Engineer: This site on an MmcQ/YjbR family DNA-binding protein from Bacillota mixes aromatic side chains with charges of both signs, mostly on loops. How does a binder cover the greasy parts while satisfying the polar ones?

The target is MERGEIFREIEKFGGAVYDHPFEEDAETAVLRHAHTRRWFGVWIRVPKRYFGEGEGGEFCLNVKCPPDLSAALRQNYAAVLPAWHMNKLHWVTLRLHGDLPDGEIAQLLRLSYDMTLPRRQPRPPFG

The starting 78-residue minibinder is MPRFSSEEMRREIEAYEDLEDARDDYFDYLFIAFQLRNEGQGGEIDREMDAFEARLAQMPPSEAIEALIRFAERRLNQ

Predicted starting complex, target first:
């Protein structure tokens, strides 16, 4: 998944924006709820040595993820790693060009967005 | 999209309605900012910030935010 595809994906959520809050790095983007400003994703460059792959870097996506799901994903996908530059209990790093399909990346991004909504009760069923 | 200084992020979290969300986003901001300023020390910083987060989790959110403000003043304004 490319940068433009990620930003188009979050547009579908209807309540997501992004900004670049770091003076140290103009490229790092934070994905946020428009209303609450709550973070749900970070687009960030990761050195390839983090993946054991030598020199250079690539952009990855950090998302919030439940610890049990994070552990399962890291066990099953080489493209899922402990979070780069963030807390490793609550965040996970996703490589965008590896063994994690684009549909799974989109689902994990949506999950992070949904997990960070203000608390709500589902509407009761009619009847 | 506008960029935030450390001071601008501090002011943004003061407007958050939920103090736990404010604490968590401010911690995440400071973690990344600290790592970006200290290239080549990433593993040591990961351990330091993980330990810091564990201590913050033992505090009320308002005290944790105060500790984060002091961290920013000492470590990011050098």
């Amino acid at each position: 998944m490319e940068r433009g595809e990620i930003f188009r994906e979050i547009e579908k959520f209807g309540g997501a924006v992004y900004d670049h809050p770091f003076e140290e790095d103009a490229e790092t983007a934070v994905l946020r709820h428009a209303h609450t400003r709550r973070w749900f994703g970070v687009w960030i460059r990761v050195p390839k040595r983090y993946f054991g792959e030598g020199e250079g870097g690539e952009f990855c996506l950090n998302v919030k993820c439940p610890p049990d799901l994070s552990a399962a994903l890291r066990q099953n996908y080489a493209a899922v790693l402990p979070a780069w530059h963030m807390n490793k209990l609550h965040w996970v790093t996703l490589r965008l060009h590896g063994d994690l399909p684009d549909g799974e990346i989109a689902q994990l991004l949506r999950l992070s967005y949904d997990m960070t909504l203000p608390r709500r009760q589902p509407r009761p069923p009619f009847g | 999209m506008p960029r935030f200084s450390s001071e601008e992020m501090r002011r943004e979290i003061e407007a958050y309605e939920d103090l736990e969300d404010a604490r968590d986003d401010y911690f995440d901001y400071l973690f990344i900012a600290f790592q970006l300023r200290n290239e080549g020390q990433g593993g040591e910083i990961d351990r330091e910030m993980d330990a810091f987060e564990a201590r913050l989790a033992q505090m009320p959110p308002s005290e944790a935010i105060e500790a984060l403000i002091r961290f920013a003043e000492r470590r990011l304004n050098q």

Analyst: Mainly through its second helix, which lies against target Phe22, Trp39, His85 and Met86 and offers aspartates to target Arg38. All structures and binding effects here are computed and would need experiments to confirm them.

Engineer: Each mutant is built on the incumbent, the best design so far, and only improvements carry forward. Will the target be bound less tightly after Arg3Gly?

Analyst: No, about equally tightly in the prediction. This loop position only grazes target Pro21 and its neighbours with either residue, so the arginine seems to contribute little.

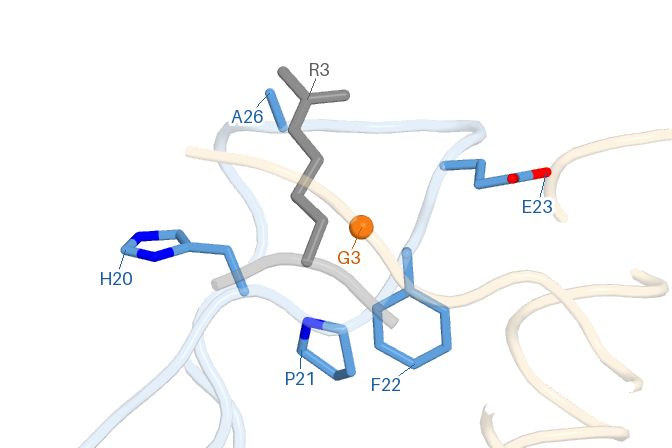
Arg3Gly near target His20 to Glu23, with the old side chain gray, the new residue orange and target residues blue. Here and below, any dashes link polar atoms that lie close in one sampled model; the text follows the consensus of the predictions, so the two can differ.

Engineer: Can you tell me whether Phe27Arg improves or worsens binding?

Analyst: It worsens predicted binding greatly. The phenylalanine on helix 2 only brushes target Asn87, and arginine finds no stable partner. The binder shifts and its Tyr16 loses two hydrogen bonds, though the local contacts don't explain why.

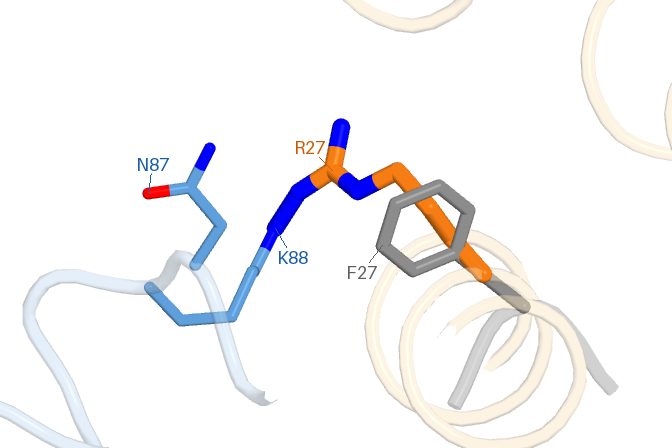
Phe27Arg with target Asn87 and Lys88.

Engineer: Rank Ala33Gly against the incumbent: which binds more strongly?

Analyst: The incumbent, by a wide computed margin. The alanine's methyl rests against target Phe22, which glycine hardly reaches, and the binder moves. Glycine may also loosen helix 2.

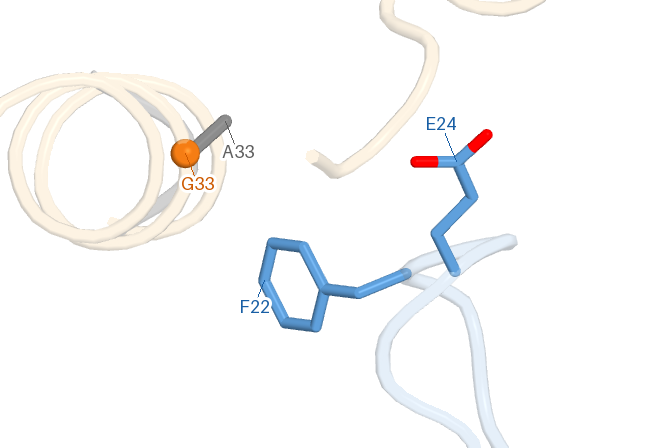
Ala33Gly with target Phe22 and Glu24.

Engineer: Will binding be weaker after Gln35Met?

Analyst: Yes, it is predicted to be. Both side chains lie against target His85 from helix 2, but nearby binder Ile32 trades target Val42 and His85 for Ile44. Methionine may disturb its neighbour's fit.

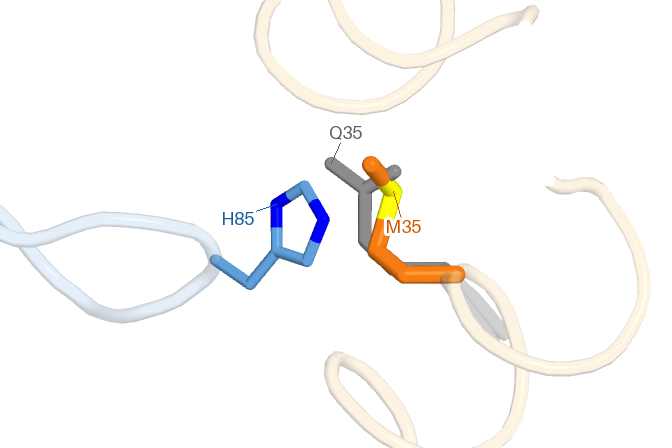
Gln35Met with target His85.

Engineer: Does Asp28Ala improve or worsen binding?

Analyst: It worsens it sharply in the model. From the middle of helix 2, aspartate touches target Trp39, Met86 and Trp91 and hydrogen-bonds to the last. Alanine keeps only Trp39, probably because it is too short and its methyl cannot accept that bond.

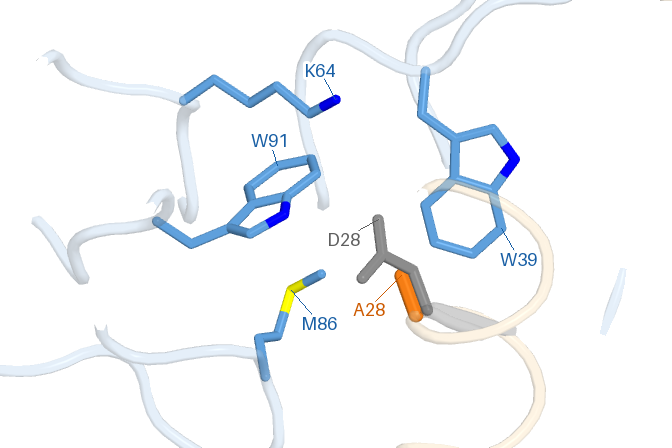
Asp28Ala with target Trp39, Met86 and Trp91.

Engineer: Which binds more strongly, Glu53Gln or the incumbent?

Analyst: The incumbent is predicted to be far stronger. On helix 3, glutamine keeps the hydrogen bond to target Asn87 but loses the packing. The binder shifts, and its Asp24 and Asp25 lose their salt bridges to target Arg38, so the charge may help set its orientation.

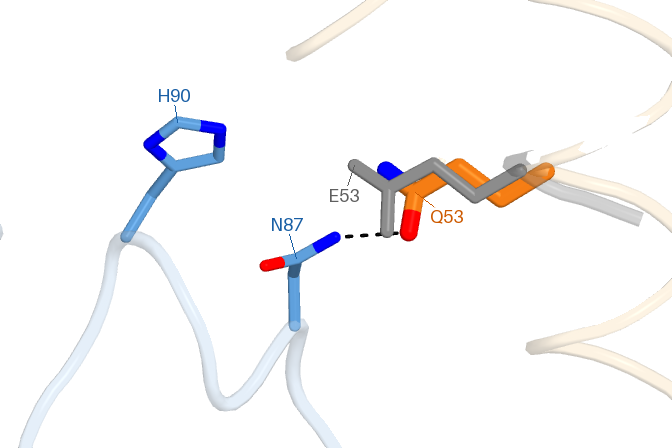
Glu53Gln with target Asn87 and His90.

Engineer: Will the target be held less tightly after Asp28Ser?

Analyst: Yes, less tightly by the computed estimate. Like alanine, serine keeps target Trp39 but gives up Met86 and Trp91, and here the binder also moves. A small hydroxyl apparently cannot replace the carboxylate.

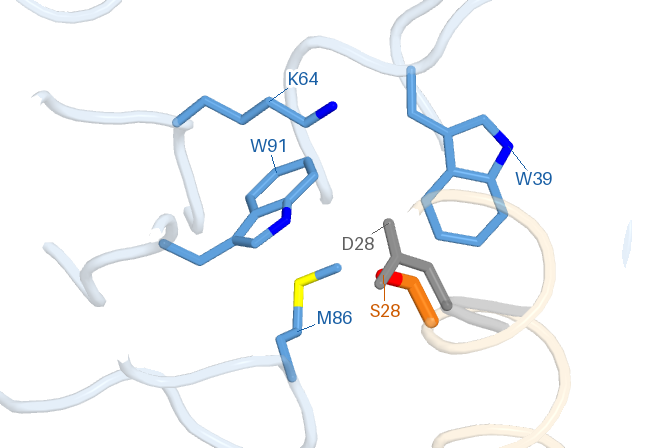
Asp28Ser with target Trp39, Met86 and Trp91.

Engineer: Can you tell me whether Asp21Glu helps or hurts?

Analyst: It hurts predicted binding badly. Glutamate on helix 2 keeps the salt bridge to target Arg38 and adds one to Lys64, but stops packing against Arg38. The binder shifts and its Tyr16 loses both hydrogen bonds. The longer acid may pull it out of position.

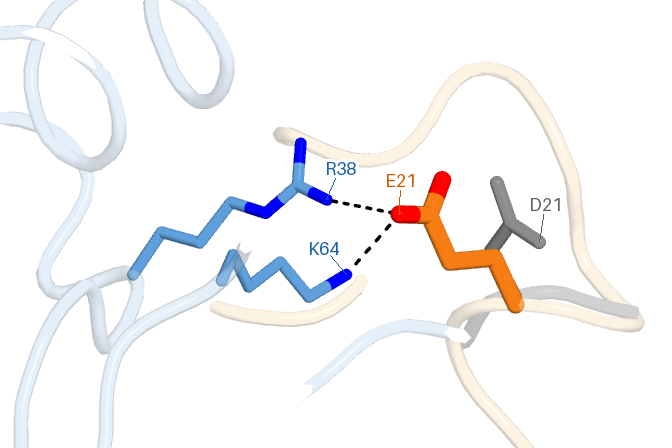
Asp21Glu with target Arg38 and Lys64, the old binder overlaid on the new pose.

Engineer: How does Arg37Leu rank against the incumbent?

Analyst: The incumbent is expected to bind more strongly. Binder Arg37, on helix 2, lies against target Glu24 and pairs with its charge. Leucine scarcely reaches that acid and cannot form a salt bridge, which likely explains the loss.

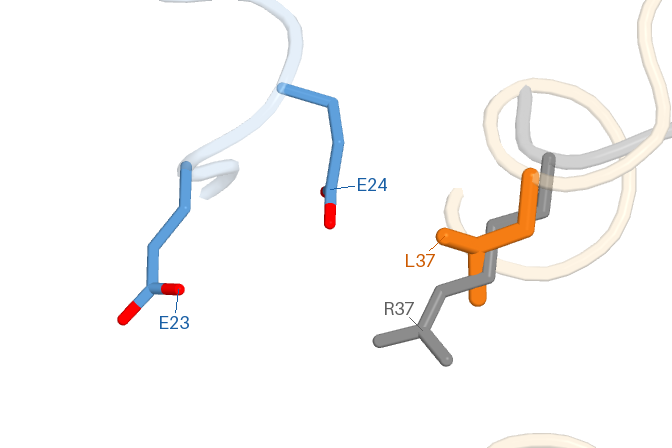
Arg37Leu with target Glu23 and Glu24.

Engineer: Will Met1Leu loosen binding?

Analyst: No, predicted binding is about the same. The binder's first residue loses contact with target Tyr18, and binder Phe4 leaves target Pro21, so neither contact looks essential.

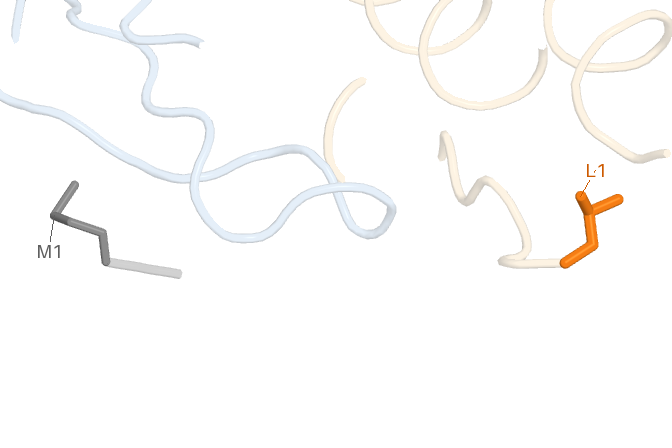
Met1Leu, the old binder overlaid on the new pose, with no target residue close enough to draw.

Engineer: Does Tyr29Asp improve or worsen binding?

Analyst: It worsens it greatly in the prediction. The tyrosine on helix 2 spans target Pro21, Phe22 and Trp39, whereas aspartate reaches only Trp39. A small charged group is probably poor cover for this nonpolar patch.

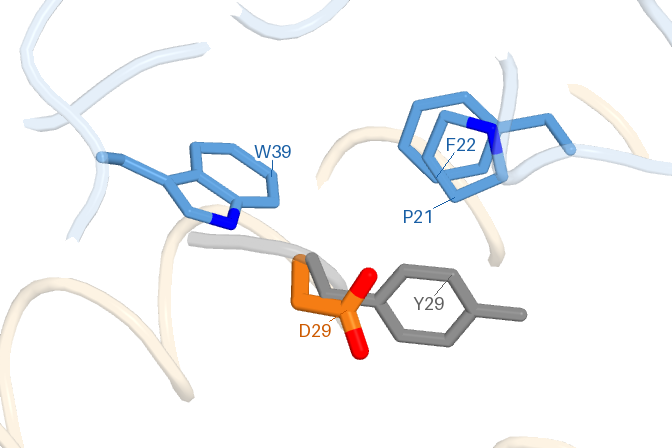
Tyr29Asp with target Pro21, Phe22 and Trp39.

Engineer: Rank Asp25Glu against the incumbent.

Analyst: The incumbent is modelled as far stronger. This helix 2 position still touches target Arg38 and hydrogen-bonds to the Trp39 backbone, but its salt bridge moves from Arg38 to target Arg32. The binder shifts, and its Glu12 and Tyr16 lose Arg32, perhaps displaced by the longer acid.

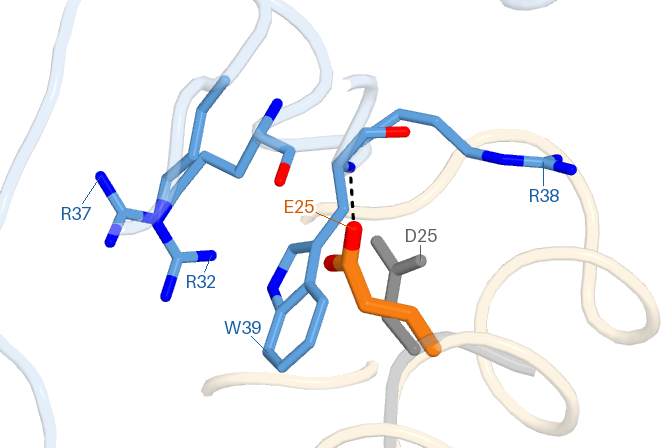
Asp25Glu with target Arg32, Arg38 and Trp39.

Engineer: Will the target be bound less tightly after Phe31Gln?

Analyst: Yes, much less tightly in the model. Glutamine on helix 2 still meets target His85 and Met86 and adds a hydrogen bond to the Asn87 backbone, but the binder moves. That bond seemingly cannot replace a broad aromatic face.

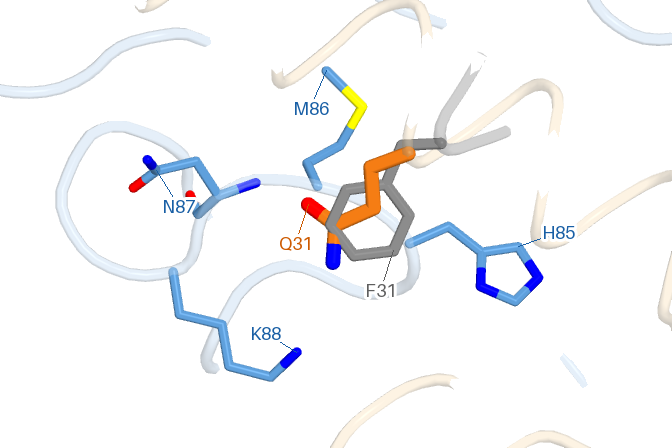
Phe31Gln with target His85, Met86 and Asn87.

Engineer: Is Phe27Trp better or worse for binding?

Analyst: Far worse, as computed. Either ring only skims target Asn87, so direct contacts don't explain it. As with arginine, the binder shifts, suggesting that phenylalanine may support the binder's own shape.

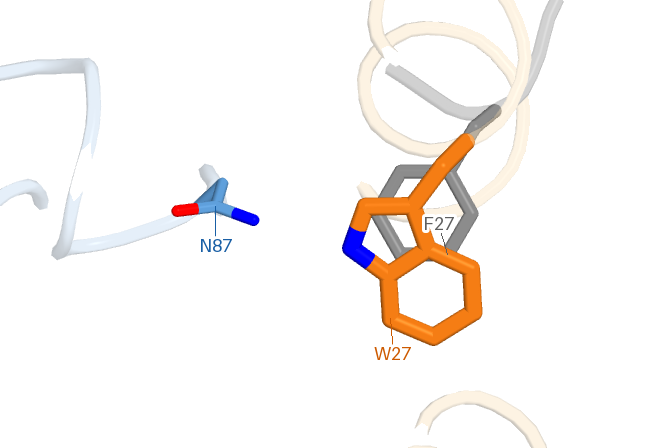
Phe27Trp with target Asn87.

Engineer: Which is stronger, Phe4Met or the incumbent?

Analyst: The incumbent has the stronger predicted binding. Methionine in the opening loop loses the ring's contact with target Pro21, and binder Glu12 and Tyr16 release target Arg32. Met1Leu sheds the Pro21 contact harmlessly, so that loss alone is an unlikely cause.

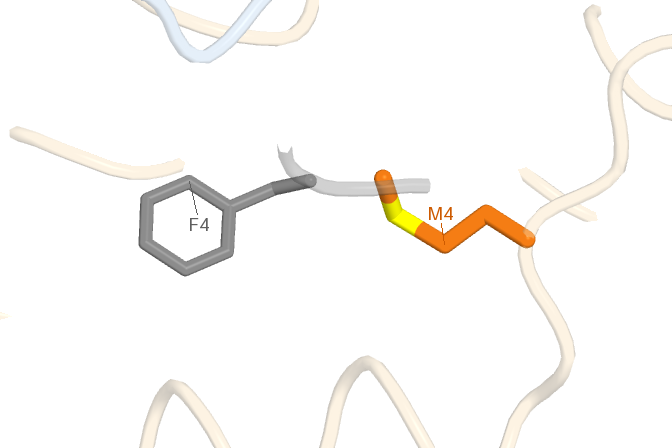
Phe4Met, the old binder overlaid on the new pose, with no target residue close enough to draw.

Engineer: Will binding be less tight after Asp21Ile?

Analyst: No, it is predicted to be tighter, and this mutant becomes the incumbent. Isoleucine gives up the salt bridge to target Arg38 but packs against both Arg38 and Thr36. Since glutamate keeps the bridge, loses the packing and fares badly, close packing seems to matter more here than charge.

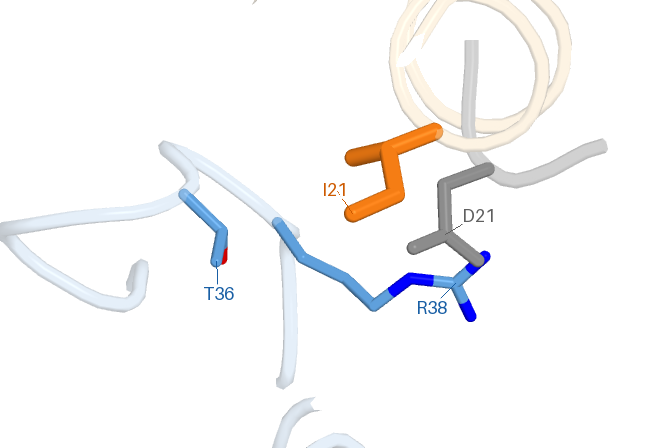
Asp21Ile with target Thr36 and Arg38.

Engineer: Does adding Phe31Glu improve or worsen binding?

Analyst: It greatly worsens the computed binding. Glutamate keeps target His85 but loses Met86, and binder Asp28 stops packing against target Trp91. Together with the glutamine mutant, this suggests that the patch prefers a nonpolar ring to a polar chain.

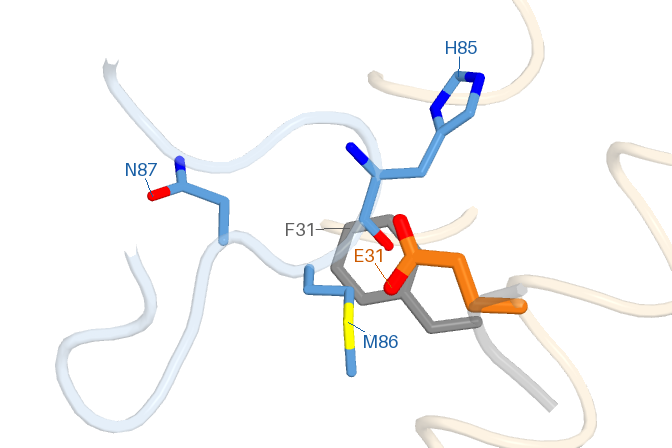
Phe31Glu with target His85, Met86 and Asn87.

Engineer: Rank Gly42Glu against the incumbent.

Analyst: The mutant appears stronger in the prediction, so the mutation joins Asp21Ile. Glycine on helix 3 has no lasting contact, while glutamate forms a salt bridge with target Arg49 and lies against Trp84. Binder Arg23 and Asp24 also pick up target Phe126, which may contribute.

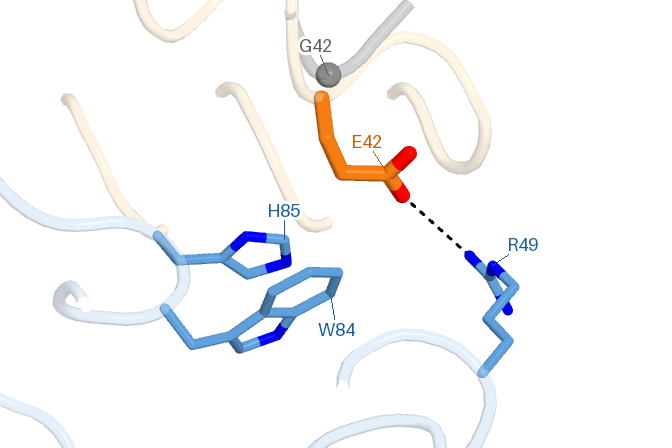
Gly42Glu with target Arg49, Trp84 and His85.

Engineer: Will the target be bound less tightly after Glu42Leu?

Analyst: Yes, far less tightly in the model. Leucine keeps target Trp84 but cannot pair with Arg49, and those Phe126 contacts disappear. The charge seems to supply something that packing alone does not.

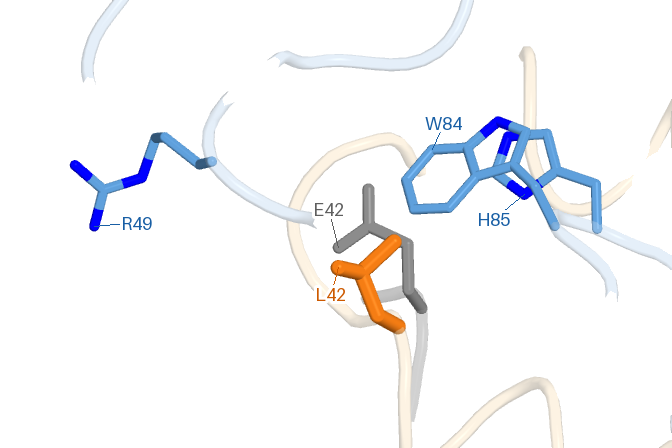
Glu42Leu with target Arg49, Trp84 and His85.

Engineer: Which design is best overall?

Analyst: Asp21Ile/Gly42Glu, predicted to bind far better than the start, with a confidently modelled interface. Its sequence is MPRFSSEEMRREIEAYEDLEIARDDYFDYLFIAFQLRNEGQEGEIDREMDAFEARLAQMPPSEAIEALIRFAERRLNQ

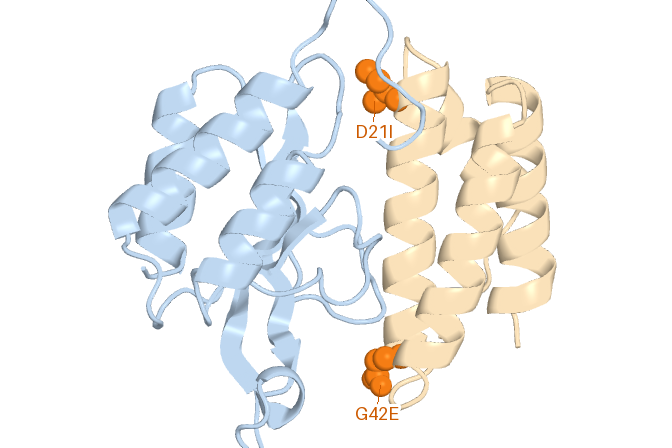
The final complex, with the target pale blue, the binder pale orange and the Asp21Ile/Gly42Glu side chains as orange spheres.

Engineer: What does this target want from a binder?

Analyst: The predictions favor a nonpolar face on helix 2, with Tyr29 and Ala33 against target Phe22, Phe31 against target His85 and Met86, and Ile21 against target Thr36 and Arg38. Binder Ile32 and Leu36 share that face, though no mutant tests them.

Around it, they favor precisely placed charges: short acids at binder positions 25 and 28 for target Trp39 and Trp91, glutamates at 42 and 53 for target Arg49 and Asn87, and arginine at 37 for target Glu24.

They argue against lengthening the binder's acids at 21 or 25, shrinking residues 28 or 33, and swapping the rings at 29 or 31 for polar chains. They also favor keeping binder Phe4, Phe27 and Gln35, for less clear reasons. An added salt bridge or hydrogen bond is not expected to help if the surrounding fit is lost.